A phenylalanine on a helix beside an open strand edge marks this site on the anti-sigma F factor of Oceanobacillus iheyensis.

Target sequence: MKNEMSLAFASVSENEAFARVAVASFITQLDPTMDELTEIKTVVSEAVTNSIIHGYHNEPHHKVYIECVLQDDEIEITIRDEGVGIKDIDEAREPLYTSKPELERSGMGFTIIENFMDSVEVISAPEKGTSVYMTKQLSKSKTVYN

Starting minibinder, 85 residues: NEPYIINLSAEMAESLEKEGAPLDRLINIFKNVPNGLVEIYFSLEGDVDILVFPPGATEKEKRKLRKKMRKQQRKREKKRRKRRQ

That phenylalanine is the target's Phe18. The binder's second strand pairs with target Glu4 through Ala10, while its second helix lies against the Phe18 helix. Nothing here is measured: structures and binding effects alike are computed. Each round mutates the reference, the best design so far, initially the starting sequence. Mutated residues always belong to the binder.

## Round 1

Asn35 and Gly36 hydrogen-bond along target Lys2 to Glu4; Glu39 grazes target Ser6. How would N35W+G36S+E39T change the interaction?

Prediction: It would weaken it greatly. No reliable pose emerges, perhaps because this loop needs glycine's flexibility at 36.

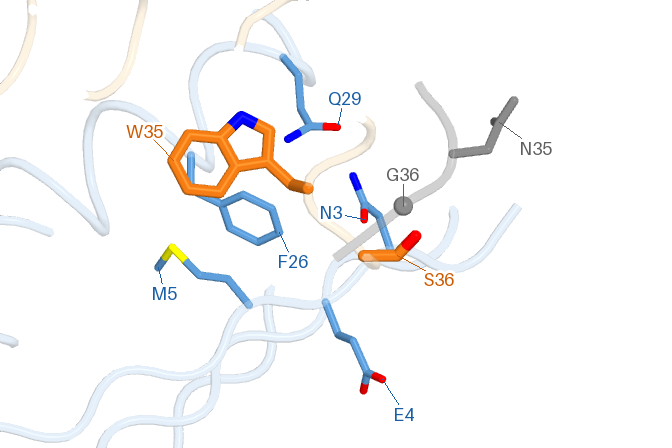
N35W+G36S near target Asn3, Glu4 and Met5, with the old binder overlaid, old side chains gray, new ones orange and target residues blue. Here and below, any dashes link polar atoms that lie close in one sampled model; only those that persist from model to model count as bonds in the text.

## Round 2

Helical Phe30 rests against target Met5, Ser25, Phe26 and Gln29. Glu39 skims target Ser6, and Ser43's backbone bonds to target Asn15. Does F30A+E39Q+S43F gain or lose affinity?

Prediction: It loses a great deal, and its placement is uncertain. Removing the ring at 30 may leave a hydrophobic patch uncovered.

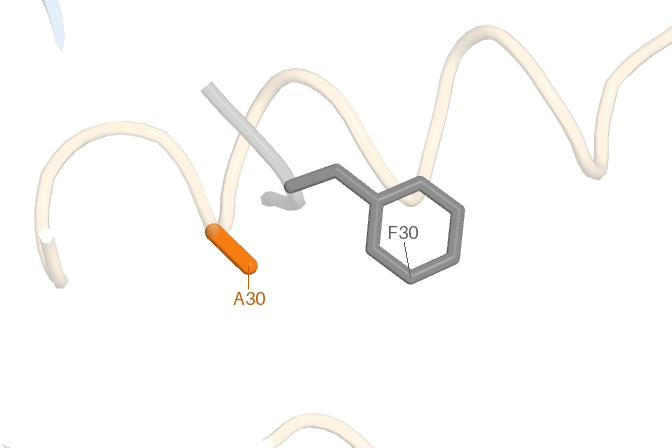
F30A with the old binder overlaid and no target residue near enough to draw.

## Round 3

Ile27 and Phe30 both touch target Ser25, while Val38 pairs with the backbone of target Glu4 and Ser6. Does I27K+F30D+V38Y give better affinity than the reference?

Prediction: No, far poorer, with no dependable pose. Burying aspartate's charge where phenylalanine sat is one likely cost.

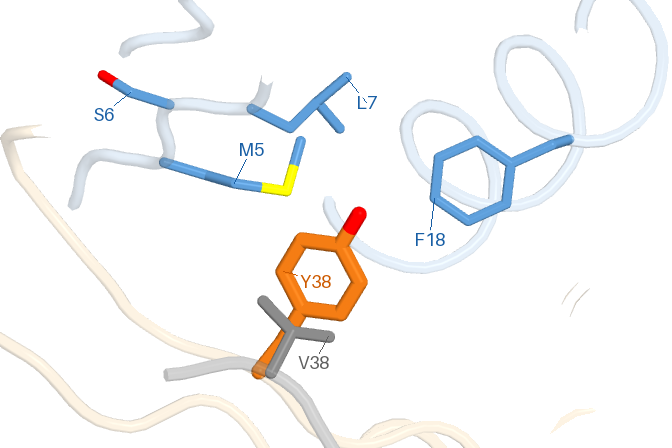
V38Y near target Met5, Ser6 and Leu7, with the old binder overlaid.

## Round 4

Gly36, Val38 and Ile40 hydrogen-bond along the target strand, and Ile40 also contacts target Met5 and Leu7. What would G36N+V38Y+I40L do to binding?

Prediction: It would weaken it sharply. The complex is unresolved; losing two beta-branched residues, which favor strands, may loosen the pairing.

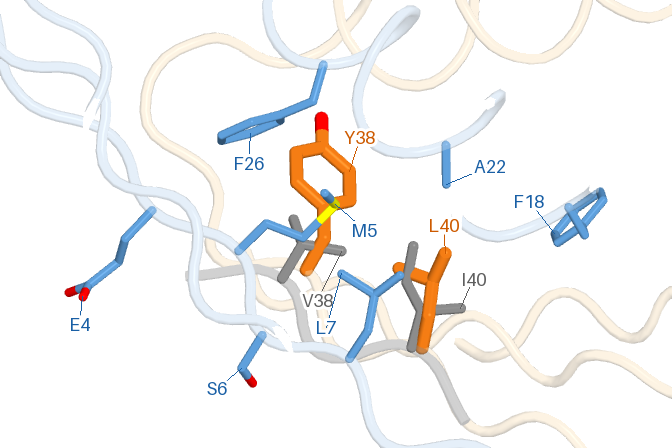
V38Y+I40L beside target Glu4, Met5, Ser6 and Leu7.

## Round 5

Leu23 meets target Val21 and Ser25, Ile27 shares that serine, and Ile40 covers target Met5 and Leu7. Is affinity gained or lost with L23H+I27H+I40W?

Prediction: Much is lost. His23 reaches target Phe18, His27 bonds to target Ser25 and Trp40 preserves the strand contacts, but binder Phe30 shifts off target Ser25 and Phe26. Tryptophan's bulk may displace the binder helix.

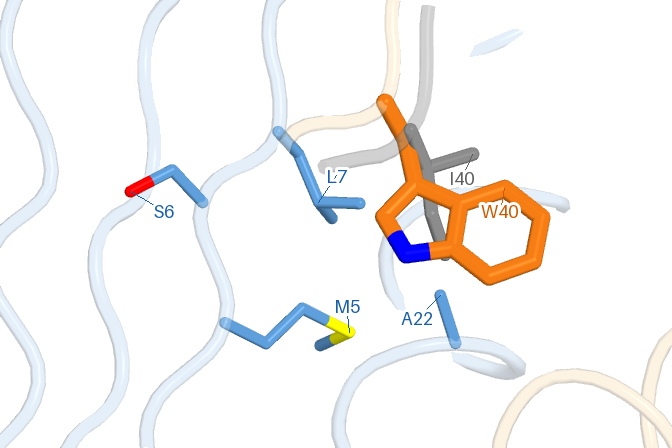
I40W against target Met5, Leu7 and Ala22.

## Round 6

Gly36 shares a backbone hydrogen bond with target Glu4, and Tyr41 lies over target Ala8. Does G36Q+Y41L improve affinity?

Prediction: No, it is much poorer, and no convincing pose forms. The loop entering the strand may not accommodate a side chain at 36.

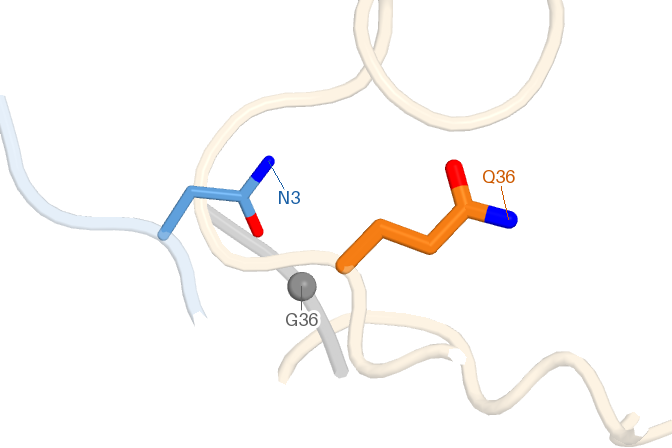
G36Q next to target Asn3.

## Round 7

In separate loops, Val33 brushes target Asn3 and Leu44 contacts target Val12 and Pro60. How would V33Q+L44M affect the interaction?

Prediction: It would weaken it severely, leaving the pose in doubt. These peripheral contacts do not explain so large a drop.

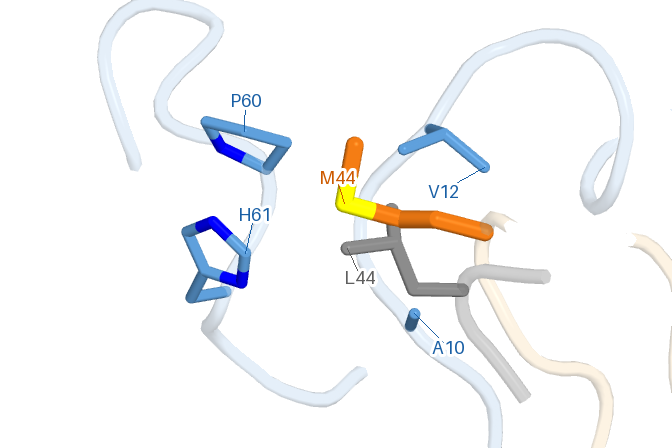
L44M near target Val12, Pro60 and His61.

## Round 8

Leu26 sits on target Ala22, Val33 lies near target Asn3, and Val38 pairs with the target strand. Does L26S+V33L+V38L gain or lose affinity?

Prediction: It loses heavily, with no settled placement. Small, polar serine probably cannot replace leucine's packing between the helices.

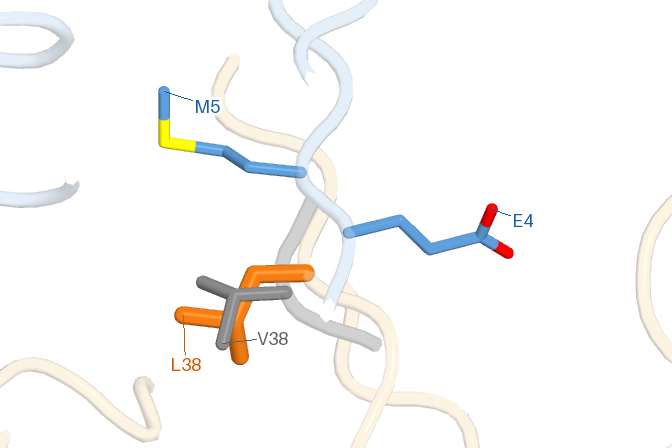
V38L beside target Glu4 and Met5.

## Round 9

Glu17, in the first helix, leans on target Phe18; Leu44 touches target Val12 and Pro60. Does E17R+L44E bind better than the reference?

Prediction: No, far worse. Both mutations alter charge, but without a trustworthy pose the cause stays unclear.

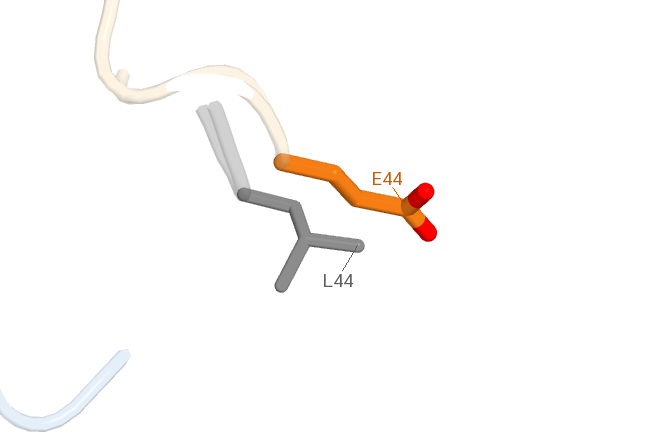
L44E with the old binder overlaid and no target residue within drawing range.

## Round 10

Phe30 covers target Met5 and Phe26, Gly36 bonds to target Glu4, and Phe42 meets target Phe9, Asn15, Phe18 and Ala19. How would F30Q+G36R+F42L change binding?

Prediction: It would weaken it greatly, and docking becomes unreliable. Polarity at 30 or bulk at 36 could be responsible.

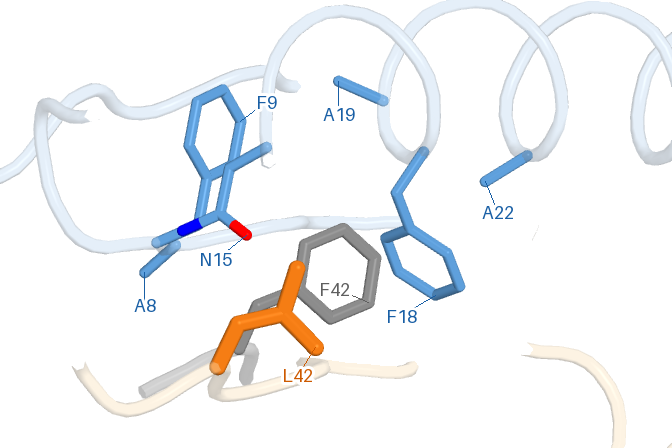
F42L among target Phe9, Asn15, Phe18 and Ala19.

## Round 11

Lys31 has no lasting target contact, Asn35 bonds to target Lys2 and Asn3, and Phe42 adjoins target Phe9 and Phe18. Does affinity rise or fall with K31R+N35G+F42V?

Prediction: It rises greatly, making this the reference. Arg31 finds no stable partner, Gly35 keeps the backbone bond, and Val42 retains strand pairing and both aromatic neighbors. Binder Ile40 now reaches target Phe18. Compact valine may let the strand seat closer, though no mutation is tested alone.

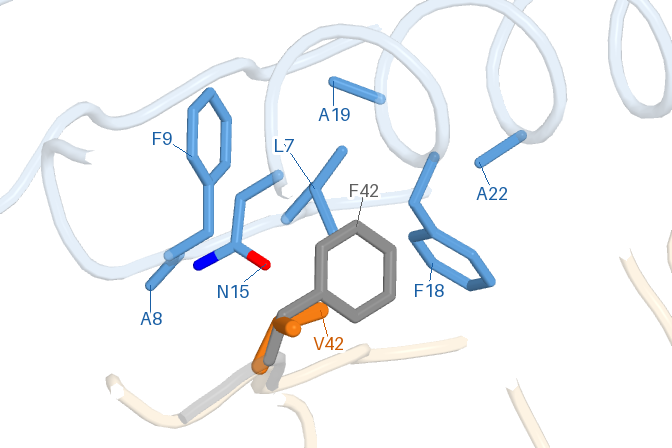
F42V among target Phe9, Asn15 and Phe18.

## Round 12

Gly35's backbone bonds to target Asn3; Val42 fits against target Phe9, Asn15 and Phe18. Does G35M+V42M give better affinity?

Prediction: No, far poorer. Those contacts persist and Met35 touches target Met1, but binder Leu26 leaves target Ala22 and binder Ile40 leaves target Phe18. The longer side chains may disturb the seating.

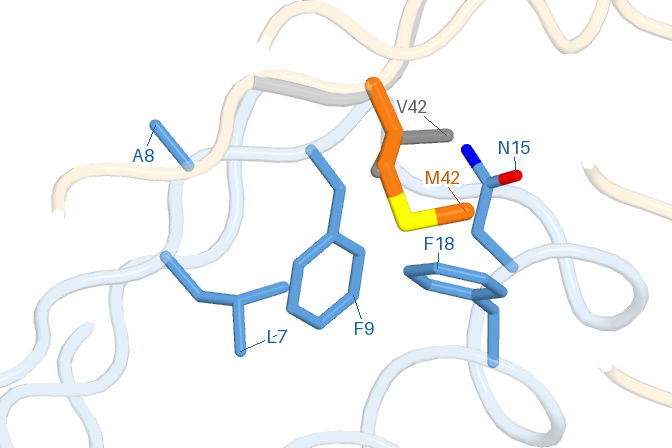
V42M beside target Phe9, Asn15 and Phe18.

## Round 13

Leu23 presses on target Ser25, and Ser43's backbone bonds to target Asn15. What would L23A+S43D do to the interaction?

Prediction: It would strengthen it, so both mutations carry forward. Ala23's backbone bonds to target Ser25, Asp43 keeps serine's bond, and the binder's first helix gains contacts around target Phe18, although binder Ile40 loses that ring. Trimming leucine may let the helices approach.

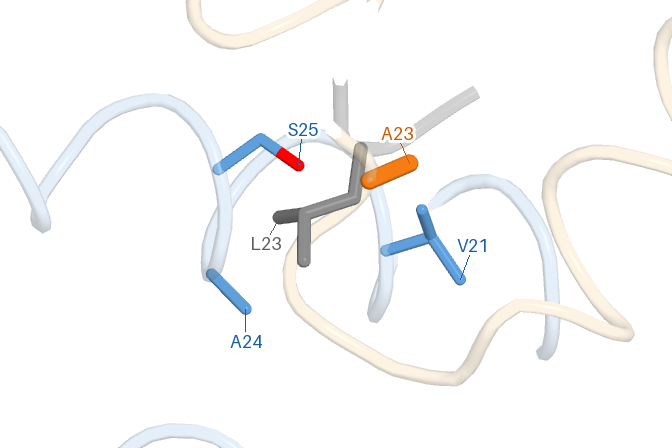
L23A facing target Val21, Ala24 and Ser25.

## Round 14

Pro22 contacts target Ala24, Ser25 and Thr28, Arg25 has no steady partner, and Val33 grazes target Asn3. Does P22L+R25F+V33N gain or lose affinity?

Prediction: It gains slightly and becomes the reference. Leu22 covers target Phe18 and Val21, while Phe25 and Asn33 add no contacts. Target Phe18 regains binder Ile40 but loses binder Ala13 and Glu17, a trade that may explain the small margin.

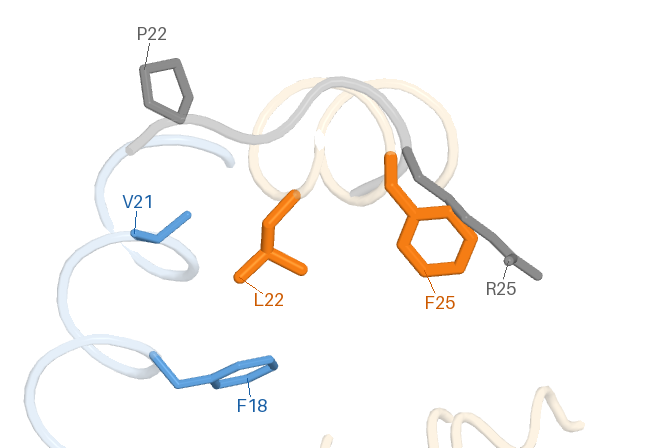
P22L+R25F with target Phe18 and Val21, and the old binder overlaid.

## Round 15

Arg31 now forms a salt bridge with target Asp31 and bonds to target Thr28's backbone. Gly35 and Val38 bond along the target strand edge. Does R31H+G35T+V38T improve affinity?

Prediction: No, it is about equal. His31 loses both bonds, Thr35 touches target Met1, and beta-branched Thr38 stays paired. New backbone bonds from the binder loop to target Asn3 may compensate.

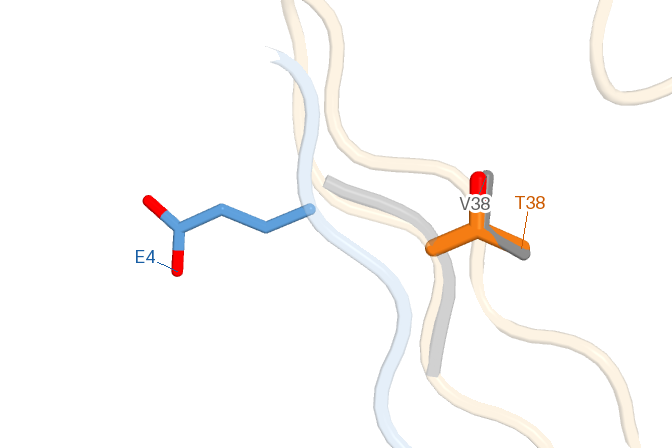
V38T beside target Glu4.

## Round 16

Gly35 bonds to target Asn3, Val42 adjoins target Phe9 and Phe18, and Leu44 rests on target Ala10 and Pro60. How would G35N+V42L+L44A change binding?

Prediction: It likely wouldn't. Asn35 adds a bond to target Lys2, Leu42 keeps valine's contacts, and Ala44 scarcely reaches the target. Packing at 44 appears dispensable here.

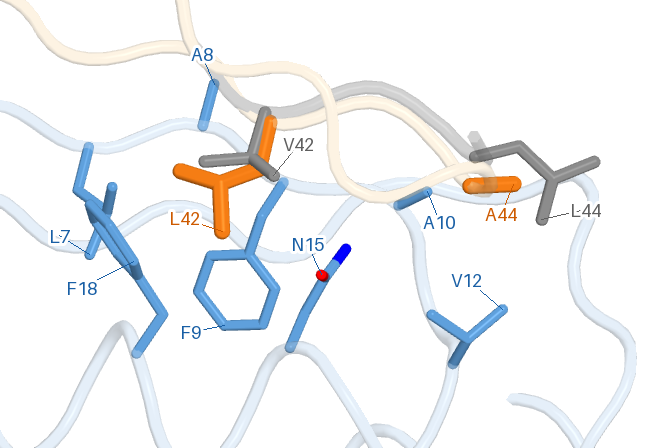
V42L+L44A near target Phe9, Ala10, Val12 and Phe18.

## Round 17

Ile40 contacts target Met5, Leu7 and Phe18, Val42 shares that ring, and Leu44 meets target Ala10 and Pro60. Is affinity gained or lost with I40M+V42I+L44Y?

Prediction: Neither; it is essentially unchanged. Met40 touches target Met5 and Ala22, Ile42 picks up target Leu7, and Tyr44 makes only glancing contact. The hydrophobic side chains seem to redistribute the packing.

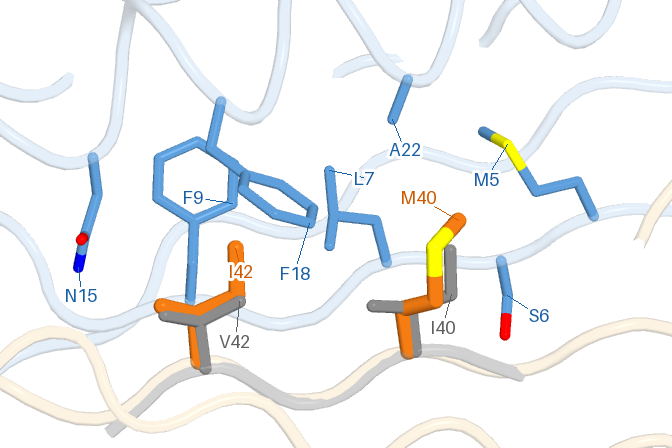
I40M+V42I against target Met5, Leu7, Phe9 and Phe18.

## Round 18

Ile27 lies against target Ser25, and Tyr41 against target Ala8. Does I27H+Y41I bind better than the reference?

Prediction: No, about equally. His27 hydrogen-bonds to target Ser25 and Thr28, but binder Arg31 loses its bond to that threonine, and Ile41 hardly meets target Ala8. Gains and losses plausibly cancel.

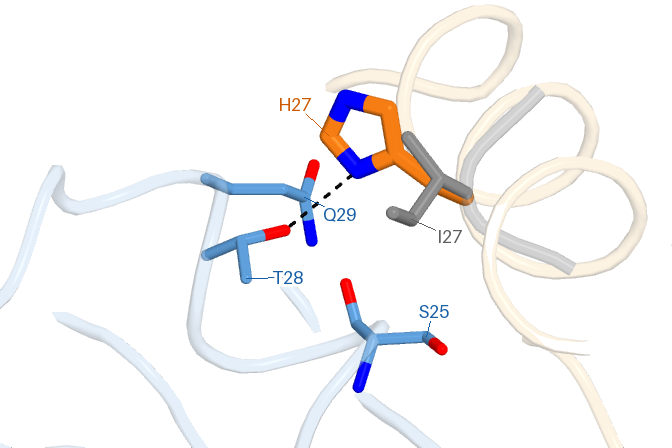
I27H near target Ser25, Thr28 and Gln29.

## Round 19

Ala23 skims target Val21 and Ser25, Gly35 bonds to target Asn3, and Leu44 contacts target Ala10 and Pro60. How would A23N+G35N+L44E alter the interaction?

Prediction: Probably very little. Asn23, Asn35 and Glu44 hydrogen-bond to target Ser25, Lys2 and His61, respectively. Such bonds may merely replace ones made with water.

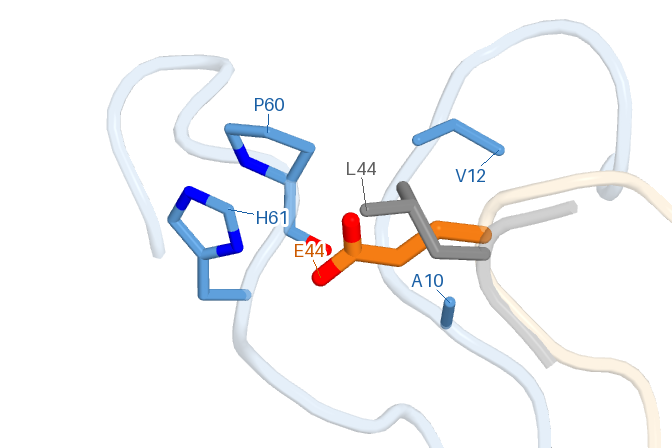
L44E beside target Ala10, Pro60 and His61.

## What the predictions favor

The best design comes from round 14 and is predicted to bind far better than the start. It carries P22L+L23A+R25F+K31R+V33N+N35G+F42V+S43D.

Final sequence: NEPYIINLSAEMAESLEKEGALADFLINIFRNNPGGLVEIYVDLEGDVDILVFPPGATEKEKRKLRKKMRKQQRKREKKRRKRRQ

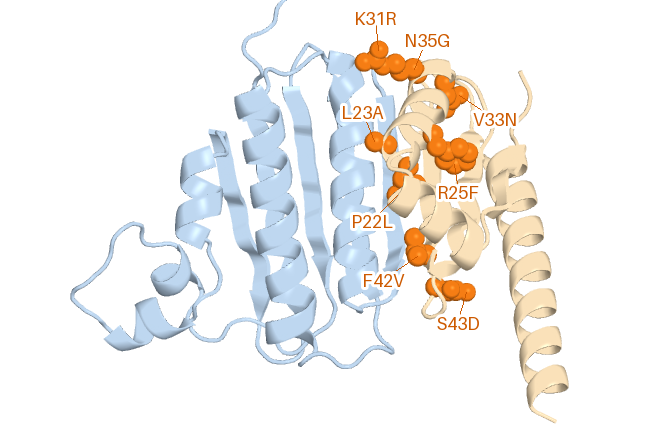
The final complex, with the target pale blue, the binder pale orange and side chains that differ from the start as orange spheres.

Because every round combines mutations, preferences at single positions are inferences. The predictions favor a binder that extends the target's sheet, pairing the backbones of Gly36, Val38, Ile40 and Val42 with target Glu4, Ser6, Ala8 and Ala10. They favor glycine at 36, beta-branched valine or threonine at 38, and moderate hydrophobic side chains facing the target helix: isoleucine or methionine at 40, and valine, isoleucine or leucine at 42.

On the binder helix, they favor Leu22 over target Phe18 and Val21, a small residue at 23, Leu26 on target Ala22, and Phe30 against target Met5 and Phe26. Binder positions 27, 31, 35, 41 and 44 accept substitutions in the final design, and extra hydrogen bonds around the rim bring no predicted gain.

The changes to avoid are those seen only in variants with much weaker predicted binding, chiefly small or polar replacements at 26 and 30, a side chain at 36, leucine or tyrosine at 38, tryptophan at 40, and methionines together at 35 and 42.